# Reading the interface of a minibinder against HypA

The target is the hydrogenase maturation factor HypA from Bacteroidota.

Target sequence: MHELSLAMNIVEIVREEADKIGRCAVKRIDLEIGGHSGVVMEALTFAMDEAIKGTPLAEAKINYHWVEAVAACQECCQEFKPTEFDHICPHCNSMQTYLIHGKELKVKSVELEEL

Starting minibinder: NSEEINVRIRNDGIIEIDAVVKDEYKGEQKMPIRLTPRALKGEYTEEEKIAAGLRRMRRIARRLERRYRAEGRTFTKVISVDENGDVVMNVVVQ

Folding the sequences together gives this model.
Amino acid sequence: MHELSLAMNIVEIVREEADKIGRCAVKRIDLEIGGHSGVVMEALTFAMDEAIKGTPLAEAKINYHWVEAVAACQECCQEFKPTEFDHICPHCNSMQTYLIHGKELKVKSVELEEL
Amino acid sequence: NSEEINVRIRNDGIIEIDAVVKDEYKGEQKMPIRLTPRALKGEYTEEEKIAAGLRRMRRIARRLERRYRAEGRTFTKVISVDENGDVVMNVVVQ
């Protein structure tokens, strides 16, 4: 359900921008998905395949680019790879940490072909 | 809302568009678009390529202007040719 709504939003964004350009086919969509985005990749893949049906995107190749999570410590300023359960800095044990990468859910790029 | 769109027609014919899209949760984000034109590449002089690129860019500009004006927005454009022979357009929509 969540992945279907995300897929429909992605399709809407791509359709709107392609329509501004003119008559074209969407050949490729590159998505950027963060490891801590909460997205289940199998569900998103299925949702995207459903969402493109009956649209100008129906024949598009969809590539999924995984982004590893990276956090930063506010106390020692070092970066580290957080786990899903543990955002504690491994260098100084501070709990004052935040994600700098890993929540990406966006269209990285689109390739079109003029009709 | 103010949008800036950059369009480049490369000397090889590929059209690059740096669109700015609005995500209701993440705000404005860039979405690079690469458009392969239908026309086949041939043997053309540099002048012929630039002239074709200018004609193509004017067509793109008219389509964009029509859409934004239909939304009640202003459309401002600058078209130029850079040192590499690429045709470049900067669009500001307000």

Every structure and binding effect here is a computational prediction rather than a laboratory measurement.

## Round 1

Binding after Glu3Gln, Arg34Leu and Leu35Phe is predicted to be worse than that of the starting design, our first working design.

Binder position 3, in the first strand, loses its faint contact with target Lys20. Positions 34 and 35 sit in the third strand, which pairs with a target strand. Leu34 keeps the backbone hydrogen bonds to target Val110 and Leu112. Phe35 still rests on target Leu112 and Glu114, but trades Glu113 for Ile21 and Cys24, while binder Arg63 loses its hydrogen bond to the target Lys20 backbone. The larger ring may disturb the fit, though no mutation is isolated.

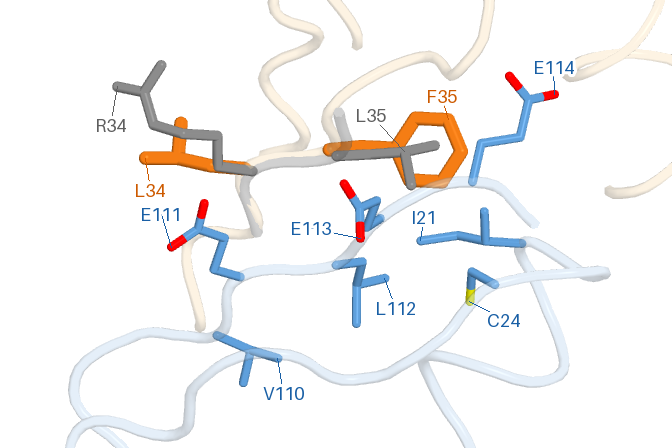
Leu35Phe and Arg34Leu near target Ile21, Cys24 and Val110 to Glu114, with old side chains gray, new ones orange and target residues blue. In every panel, a dashed line is a polar contact in that particular model; the description keeps to bonds found in a majority of the models.

## Round 2

It seems that the Leu64Tyr variant is predicted to bind about as strongly as the working design.

In the binder's helix, Leu64 only grazes target Lys20, whereas tyrosine lies against it. Binder Ile33 also gains contact with target Glu17. An aromatic ring can suit the hydrocarbon stretch of a lysine, but the extra contact apparently adds little, and leucine stays.

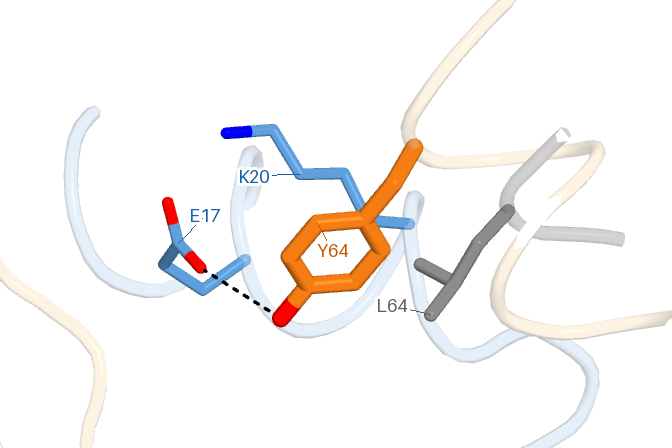
Leu64Tyr with target Glu17 and Lys20.

## Round 3

What Ile60Leu produces is tighter predicted binding.

Ile60, in the binder's helix, has no consistent target contact, while leucine just reaches target Ile21. Elsewhere, binder Tyr25 settles against target Leu6. Leucine is generally more comfortable in a helix than the beta-branched isoleucine, so the gain may reflect a better seated helix as much as the small new contact. Leu60 joins the working design.

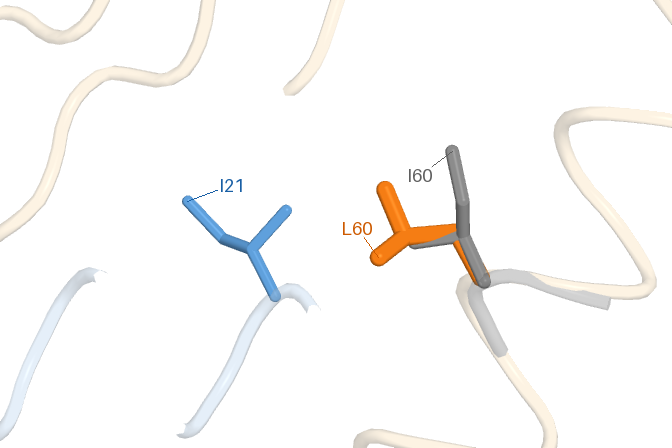
Ile60Leu beside target Ile21.

## Round 4

Arg34Lys is probably a wash for predicted binding.

Either residue makes the backbone hydrogen bonds from the binder's third strand to target Val110 and Leu112, which suggests that the main chain does the work here. Binder Tyr68 gains a hydrogen bond to target Lys20, and binder Arg38 slips off target Leu115. Arg34 stays.

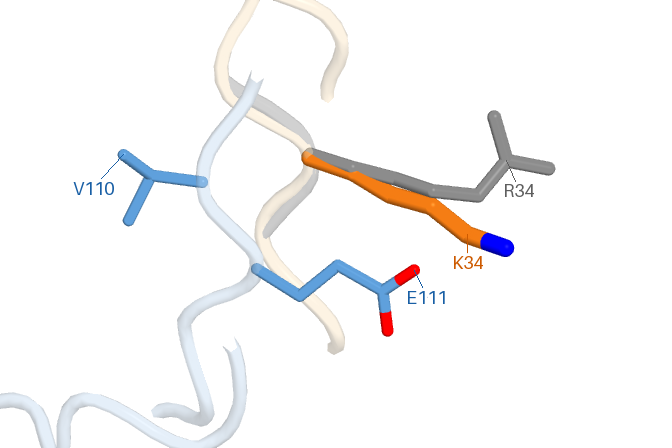
Arg34Lys next to target Val110 and Glu111.

## Round 5

If Asp23Gly, Arg34Lys and Pro37Ala were made, predicted binding would be severely compromised.

The variant has no reliable bound position, so its contacts cannot be read. In the working design, Asp23 in the second strand brushes target Asn9 and Leu105, and Pro37, in the loop after the pairing strand, brushes target Glu114. Arg34Lys alone is neutral, so suspicion falls on the other mutations or the combination. Adding glycine and removing proline both loosen a backbone, which could make the binding shape harder to hold.

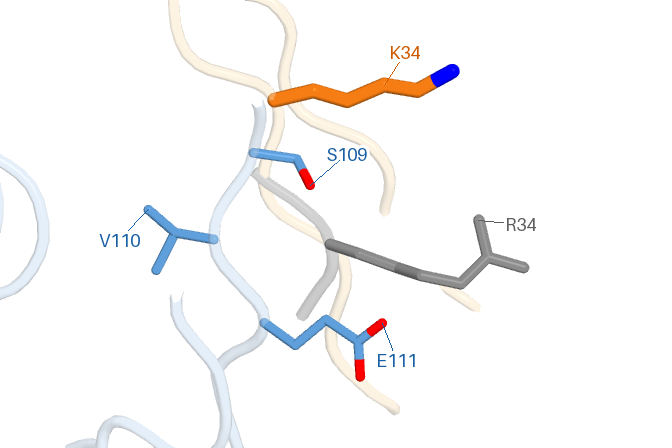
Arg34Lys near target Ser109, Val110 and Glu111, with the variant superposed on the working design's pose.

## Round 6

For Ala52Ile, the prediction is essentially no change from the working design.

Neither side chain at this position in the binder's helix makes lasting contact with the target. The added bulk seems to be tolerated but has nothing to grip, so alanine remains.

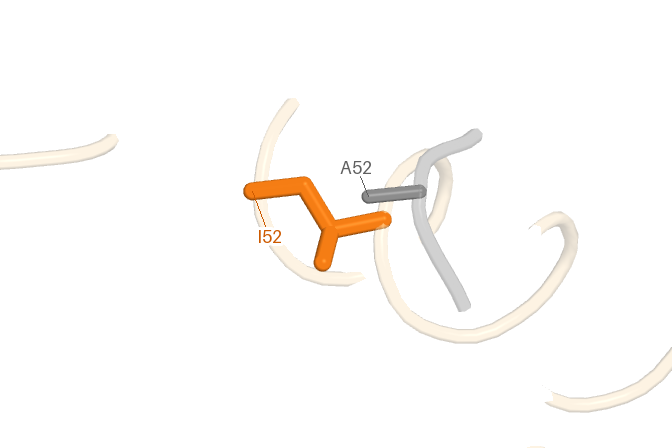
Ala52Ile, with no target residue close enough to be drawn.

## Round 7

Binding after Ala19Gly, Leu35Pro and Arg56Asn is predicted to be far worse than that of the working design.

No trustworthy pose emerges. Before the change, Ala19 in the second strand grazes target Glu17, Leu35 lies on target Leu112, Glu113 and Glu114, and Arg56 in the helix forms a salt bridge with target Glu114. Proline could distort the pairing strand, asparagine lacks the charge for the salt bridge, and glycine tends to destabilize sheets. Any of these could contribute.

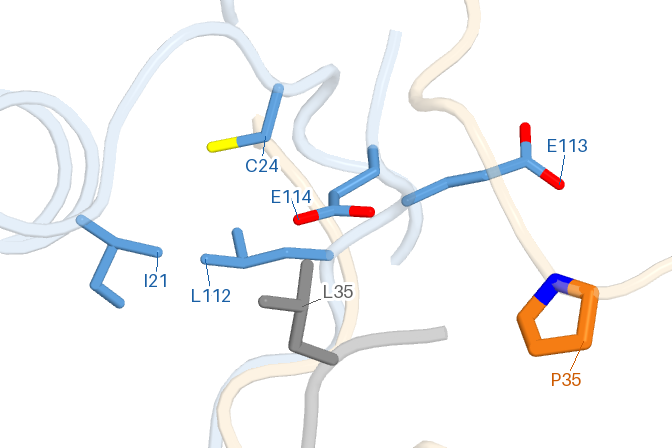
Leu35Pro near target Ile21, Cys24 and Leu112 to Glu114, with the variant superposed on the working design's pose.

## Round 8

The Arg38Trp variant is expected to bind much less strongly than the working design.

Arg38 sits in the binder loop that meets the end of the target chain. It hydrogen bonds through its own backbone to target Glu114, hydrogen bonds to the backbone of target Leu115, and leans on that leucine. Tryptophan keeps only the packing on Leu115. A bulky, neutral ring is plausibly a poor replacement for a flexible positive side chain beside this acidic stretch.

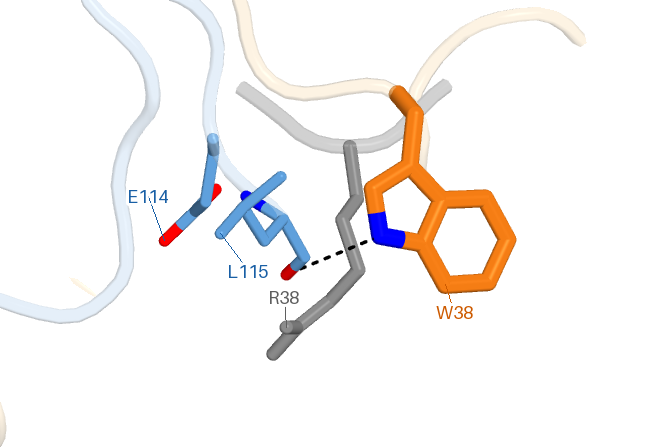
Arg38Trp with target Glu114 and Leu115.

## Round 9

Together, Asp23Ala and Arg67Phe produce tighter predicted binding.

In the binder's second strand, Ala23 lightly touches target Asn9 and Ile13, where aspartate touched Asn9 and Leu105. Neighboring binder Glu24 now rests on target Asn9 and makes a backbone hydrogen bond to it, although it also approaches the like-charged target Glu12. In the helix, Phe67 keeps the contact with target Lys20 but gives up arginine's salt bridge to target Asp19. Binder Arg38 also loses its hydrogen bonds and packing at target Glu114 and Leu115.

The improvement despite these losses suggests that those hydrogen bonds alone do not explain round 8. Alanine may let the binder sit closer to the target helix, or phenylalanine may relieve repulsion with target Lys20. Their effects cannot be separated, and both carry forward.

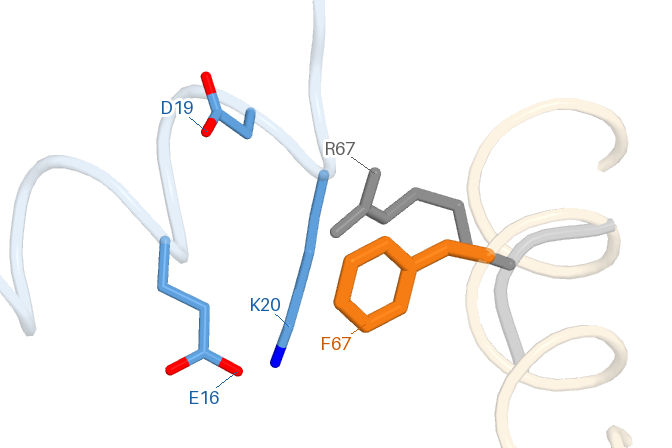
Arg67Phe with target Glu16, Asp19 and Lys20.

## Round 10

Ile33Met, Leu35Asn and Thr36Met amount to a probable large impairment of predicted binding.

All lie in the binder's pairing strand, and the variant finds no dependable pose. In the working design, Ile33 fits against target Glu17, Ile21 and Leu112, Leu35 covers target Leu112 to Glu114, and Thr36 pairs with the backbone of target Leu112 and Glu114. Losing the strand-friendly isoleucine and threonine while putting a polar amide on a hydrophobic contact could undermine both pairing and packing.

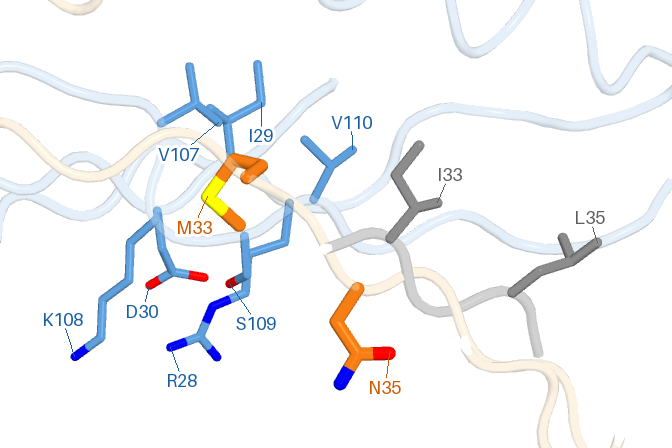
Ile33Met and Leu35Asn, with the variant superposed on the working design's pose and target Arg28 to Asp30 and Val107 to Val110 drawn.

## Round 11

If Arg38Lys were made, predicted binding would be more or less untouched.

At this stage the binder's loop arginine forms a salt bridge with target Glu113, whereas lysine rests on target Leu115. Tryptophan also touches Leu115, so lysine's better showing probably comes from its charge or flexibility. The working design is unchanged.

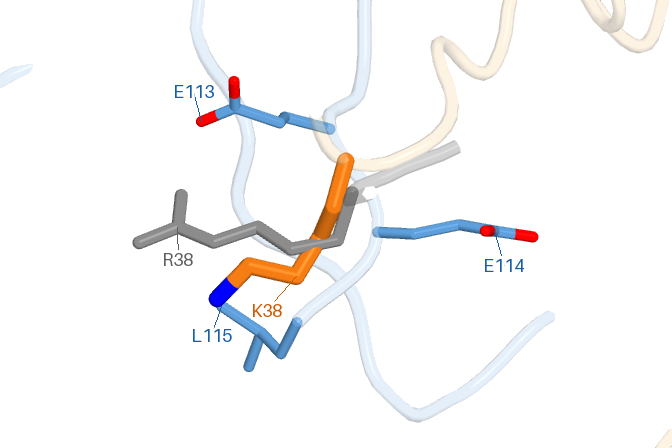
Arg38Lys near target Glu113, Glu114 and Leu115.

## Round 12

For Ala23Leu, Arg59Trp and Leu64Asp, the prediction is a large regression from the working design.

Leu23 reaches target Leu6 and Leu105, and Trp59 in the helix gains contact with target Ile21. Binder Ala19, Gln29 and Arg34 pick up contacts too. However, Asp64 loses leucine's contact with target Lys20 despite its complementary charge, and binder Tyr25 comes away from target Leu6 and Asn9. Leu23 may displace that tyrosine, and aspartate may weaken the helix. The cause is unresolved, but new contacts alone evidently do not ensure a better prediction.

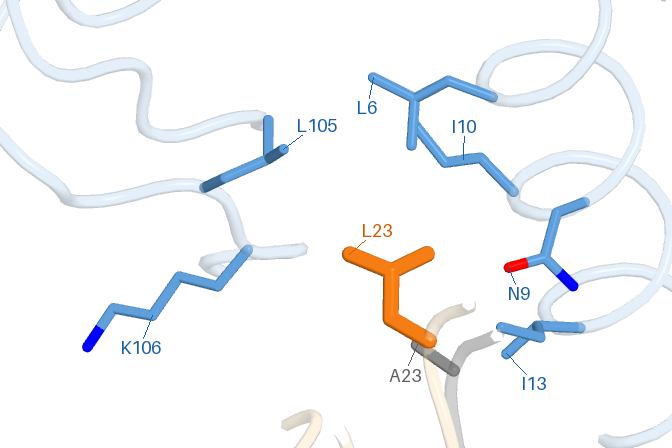
Ala23Leu among target Leu6, Asn9, Ile10, Ile13, Leu105 and Lys106.

## Round 13

Binding after Ala19Ile, Pro32Ser and Arg38Lys is predicted to be better than that of the working design.

Ile19, well suited to the binder's second strand, lies against target Glu17, which alanine only grazed. In the pairing strand, Ser32 keeps the backbone hydrogen bonding to target Val110 and extends it to target Lys108, plausibly because serine has the backbone NH that proline lacks. Lys38 exchanges the salt bridge with target Glu113 for a backbone hydrogen bond to Glu114 and contact with Leu115. Binder Gln29 gains a hydrogen bond to the target Leu105 backbone, while binder Met31 and Ile33 lose touch with target Val14 and Glu17, respectively.

Arg38Lys alone is neutral, which points toward the other mutations without separating them. All three are kept.

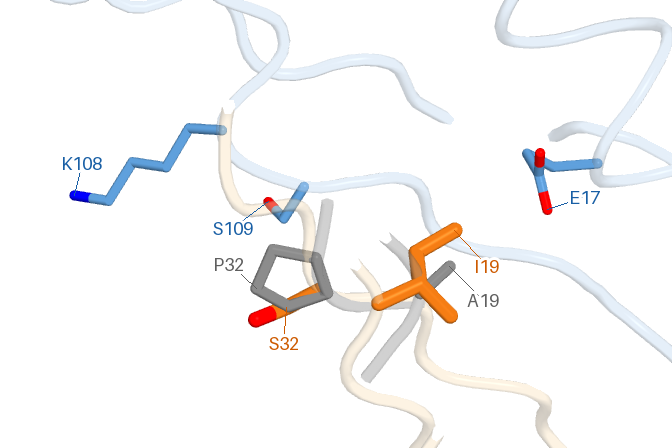
Pro32Ser and Ala19Ile with target Glu17, Lys108 and Ser109.

## Round 14

The Val21Gln variant is expected to bind about as strongly as the working design.

Val21, in the binder's second strand, sits on target Ile13 and Glu17, while glutamine makes no persistent contact. Binder Ile19 loses target Glu17 and binder Tyr25 loses target Leu6 and Asn9, although binder Ile33 regains Glu17. The contacts do not explain why this costs so little. Valine stays.

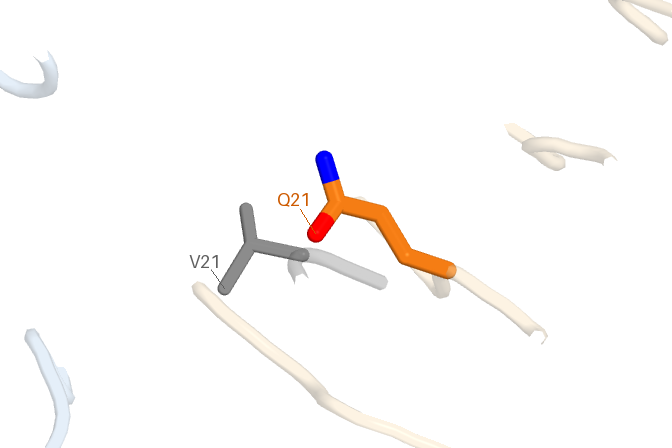
Val21Gln, with the old binder superposed on the new pose and no target residue close enough to be drawn.

## Round 15

Lys22Ala and Phe67Leu leave predicted binding essentially unaltered.

Position 22, in the binder's second strand, skims target Ile13 either way. In the helix, Leu67 rests on target Lys20 as phenylalanine does, suggesting that an aromatic ring is not required. Binder Glu71 is no longer close to the like-charged target Glu16, with no evident net benefit. Neither mutation is kept.

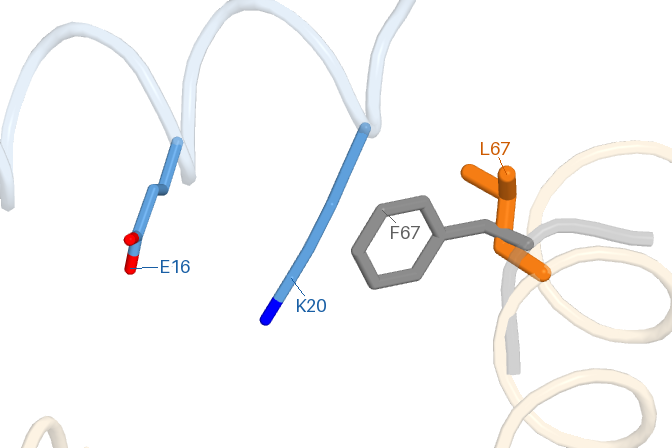
Phe67Leu with target Glu16 and Lys20.

## Round 16

Gln29Arg is probably a wash for predicted binding.

Gln29, in the binder's third strand, hydrogen bonds to the target Leu105 backbone and lies along target Lys106. Arginine holds neither contact, perhaps because it avoids the like-charged lysine. Binder Ile19 and Val21 also lose their packing on the target helix. The neutral outcome is not obvious from these losses, and glutamine remains.

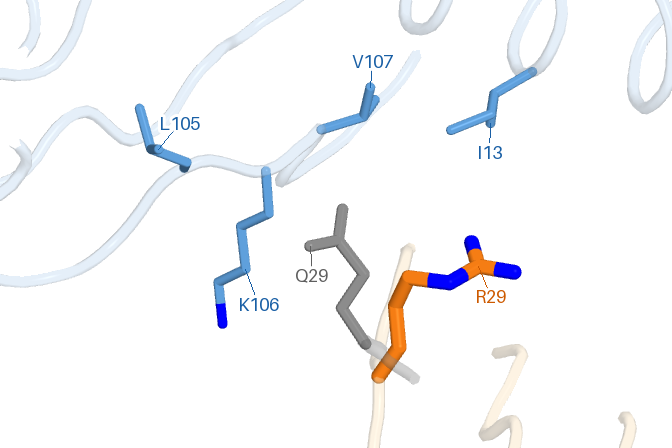
Gln29Arg near target Ile13, Leu105, Lys106 and Val107.

## The final design

The best design overall comes from round 13 and carries Ala19Ile, Asp23Ala, Pro32Ser, Arg38Lys, Ile60Leu and Arg67Phe. It is predicted to bind far better than the starting design, with a confidently modelled interface.

Final sequence: NSEEINVRIRNDGIIEIDIVVKAEYKGEQKMSIRLTPKALKGEYTEEEKIAAGLRRMRRLARRLERFYRAEGRTFTKVISVDENGDVVMNVVVQ

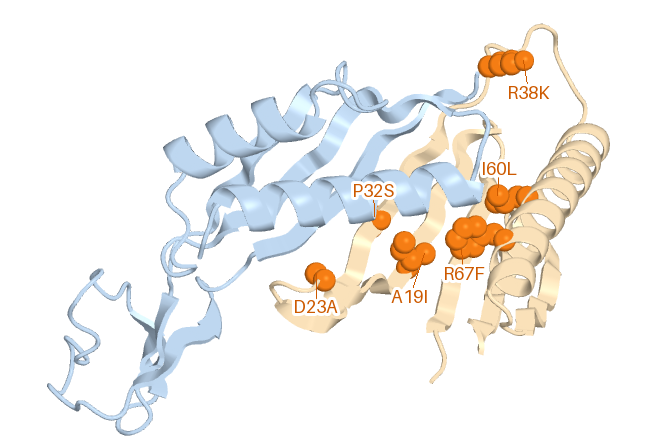
The final complex, with the target pale blue, the binder pale orange and side chains that differ from the start shown as orange spheres.

## What this target wants

The predictions favor a binder strand that pairs with target Lys108 to Glu114, here through the backbones of binder Ser32, Arg34 and Thr36. Position 32 plausibly benefits from a free NH, while position 34 accepts arginine or lysine. Between them, hydrophobic binder Met31, Ile33 and Leu35 cover target Ile13, Ile21, Val107, Val110 and Leu112. Every variant replacing Leu35 fares worse, though always alongside other mutations.

Along the target helix, the favored design has isoleucine at binder position 19, a small alanine at 23, and Tyr25 against target Leu6, Asn9 and Ile10. From the binder's helix, Leu60 is favored over isoleucine, Arg63 hydrogen bonds to the backbone of target Asp19 to Ile21, and Tyr68 hydrogen bonds to target Lys20. Positions 64 and 67 accept leucine or an aromatic residue against that lysine. Near target Glu113 and Glu114, the predictions favor a flexible positive residue at binder position 38, and the final design retains the Arg56 salt bridge.

The clearest thing to avoid is tryptophan at binder position 38. Evidence from combined mutations also argues against glycine in the second strand, proline or asparagine at 35, aspartate at 64, and extra bulk at 23 or 59.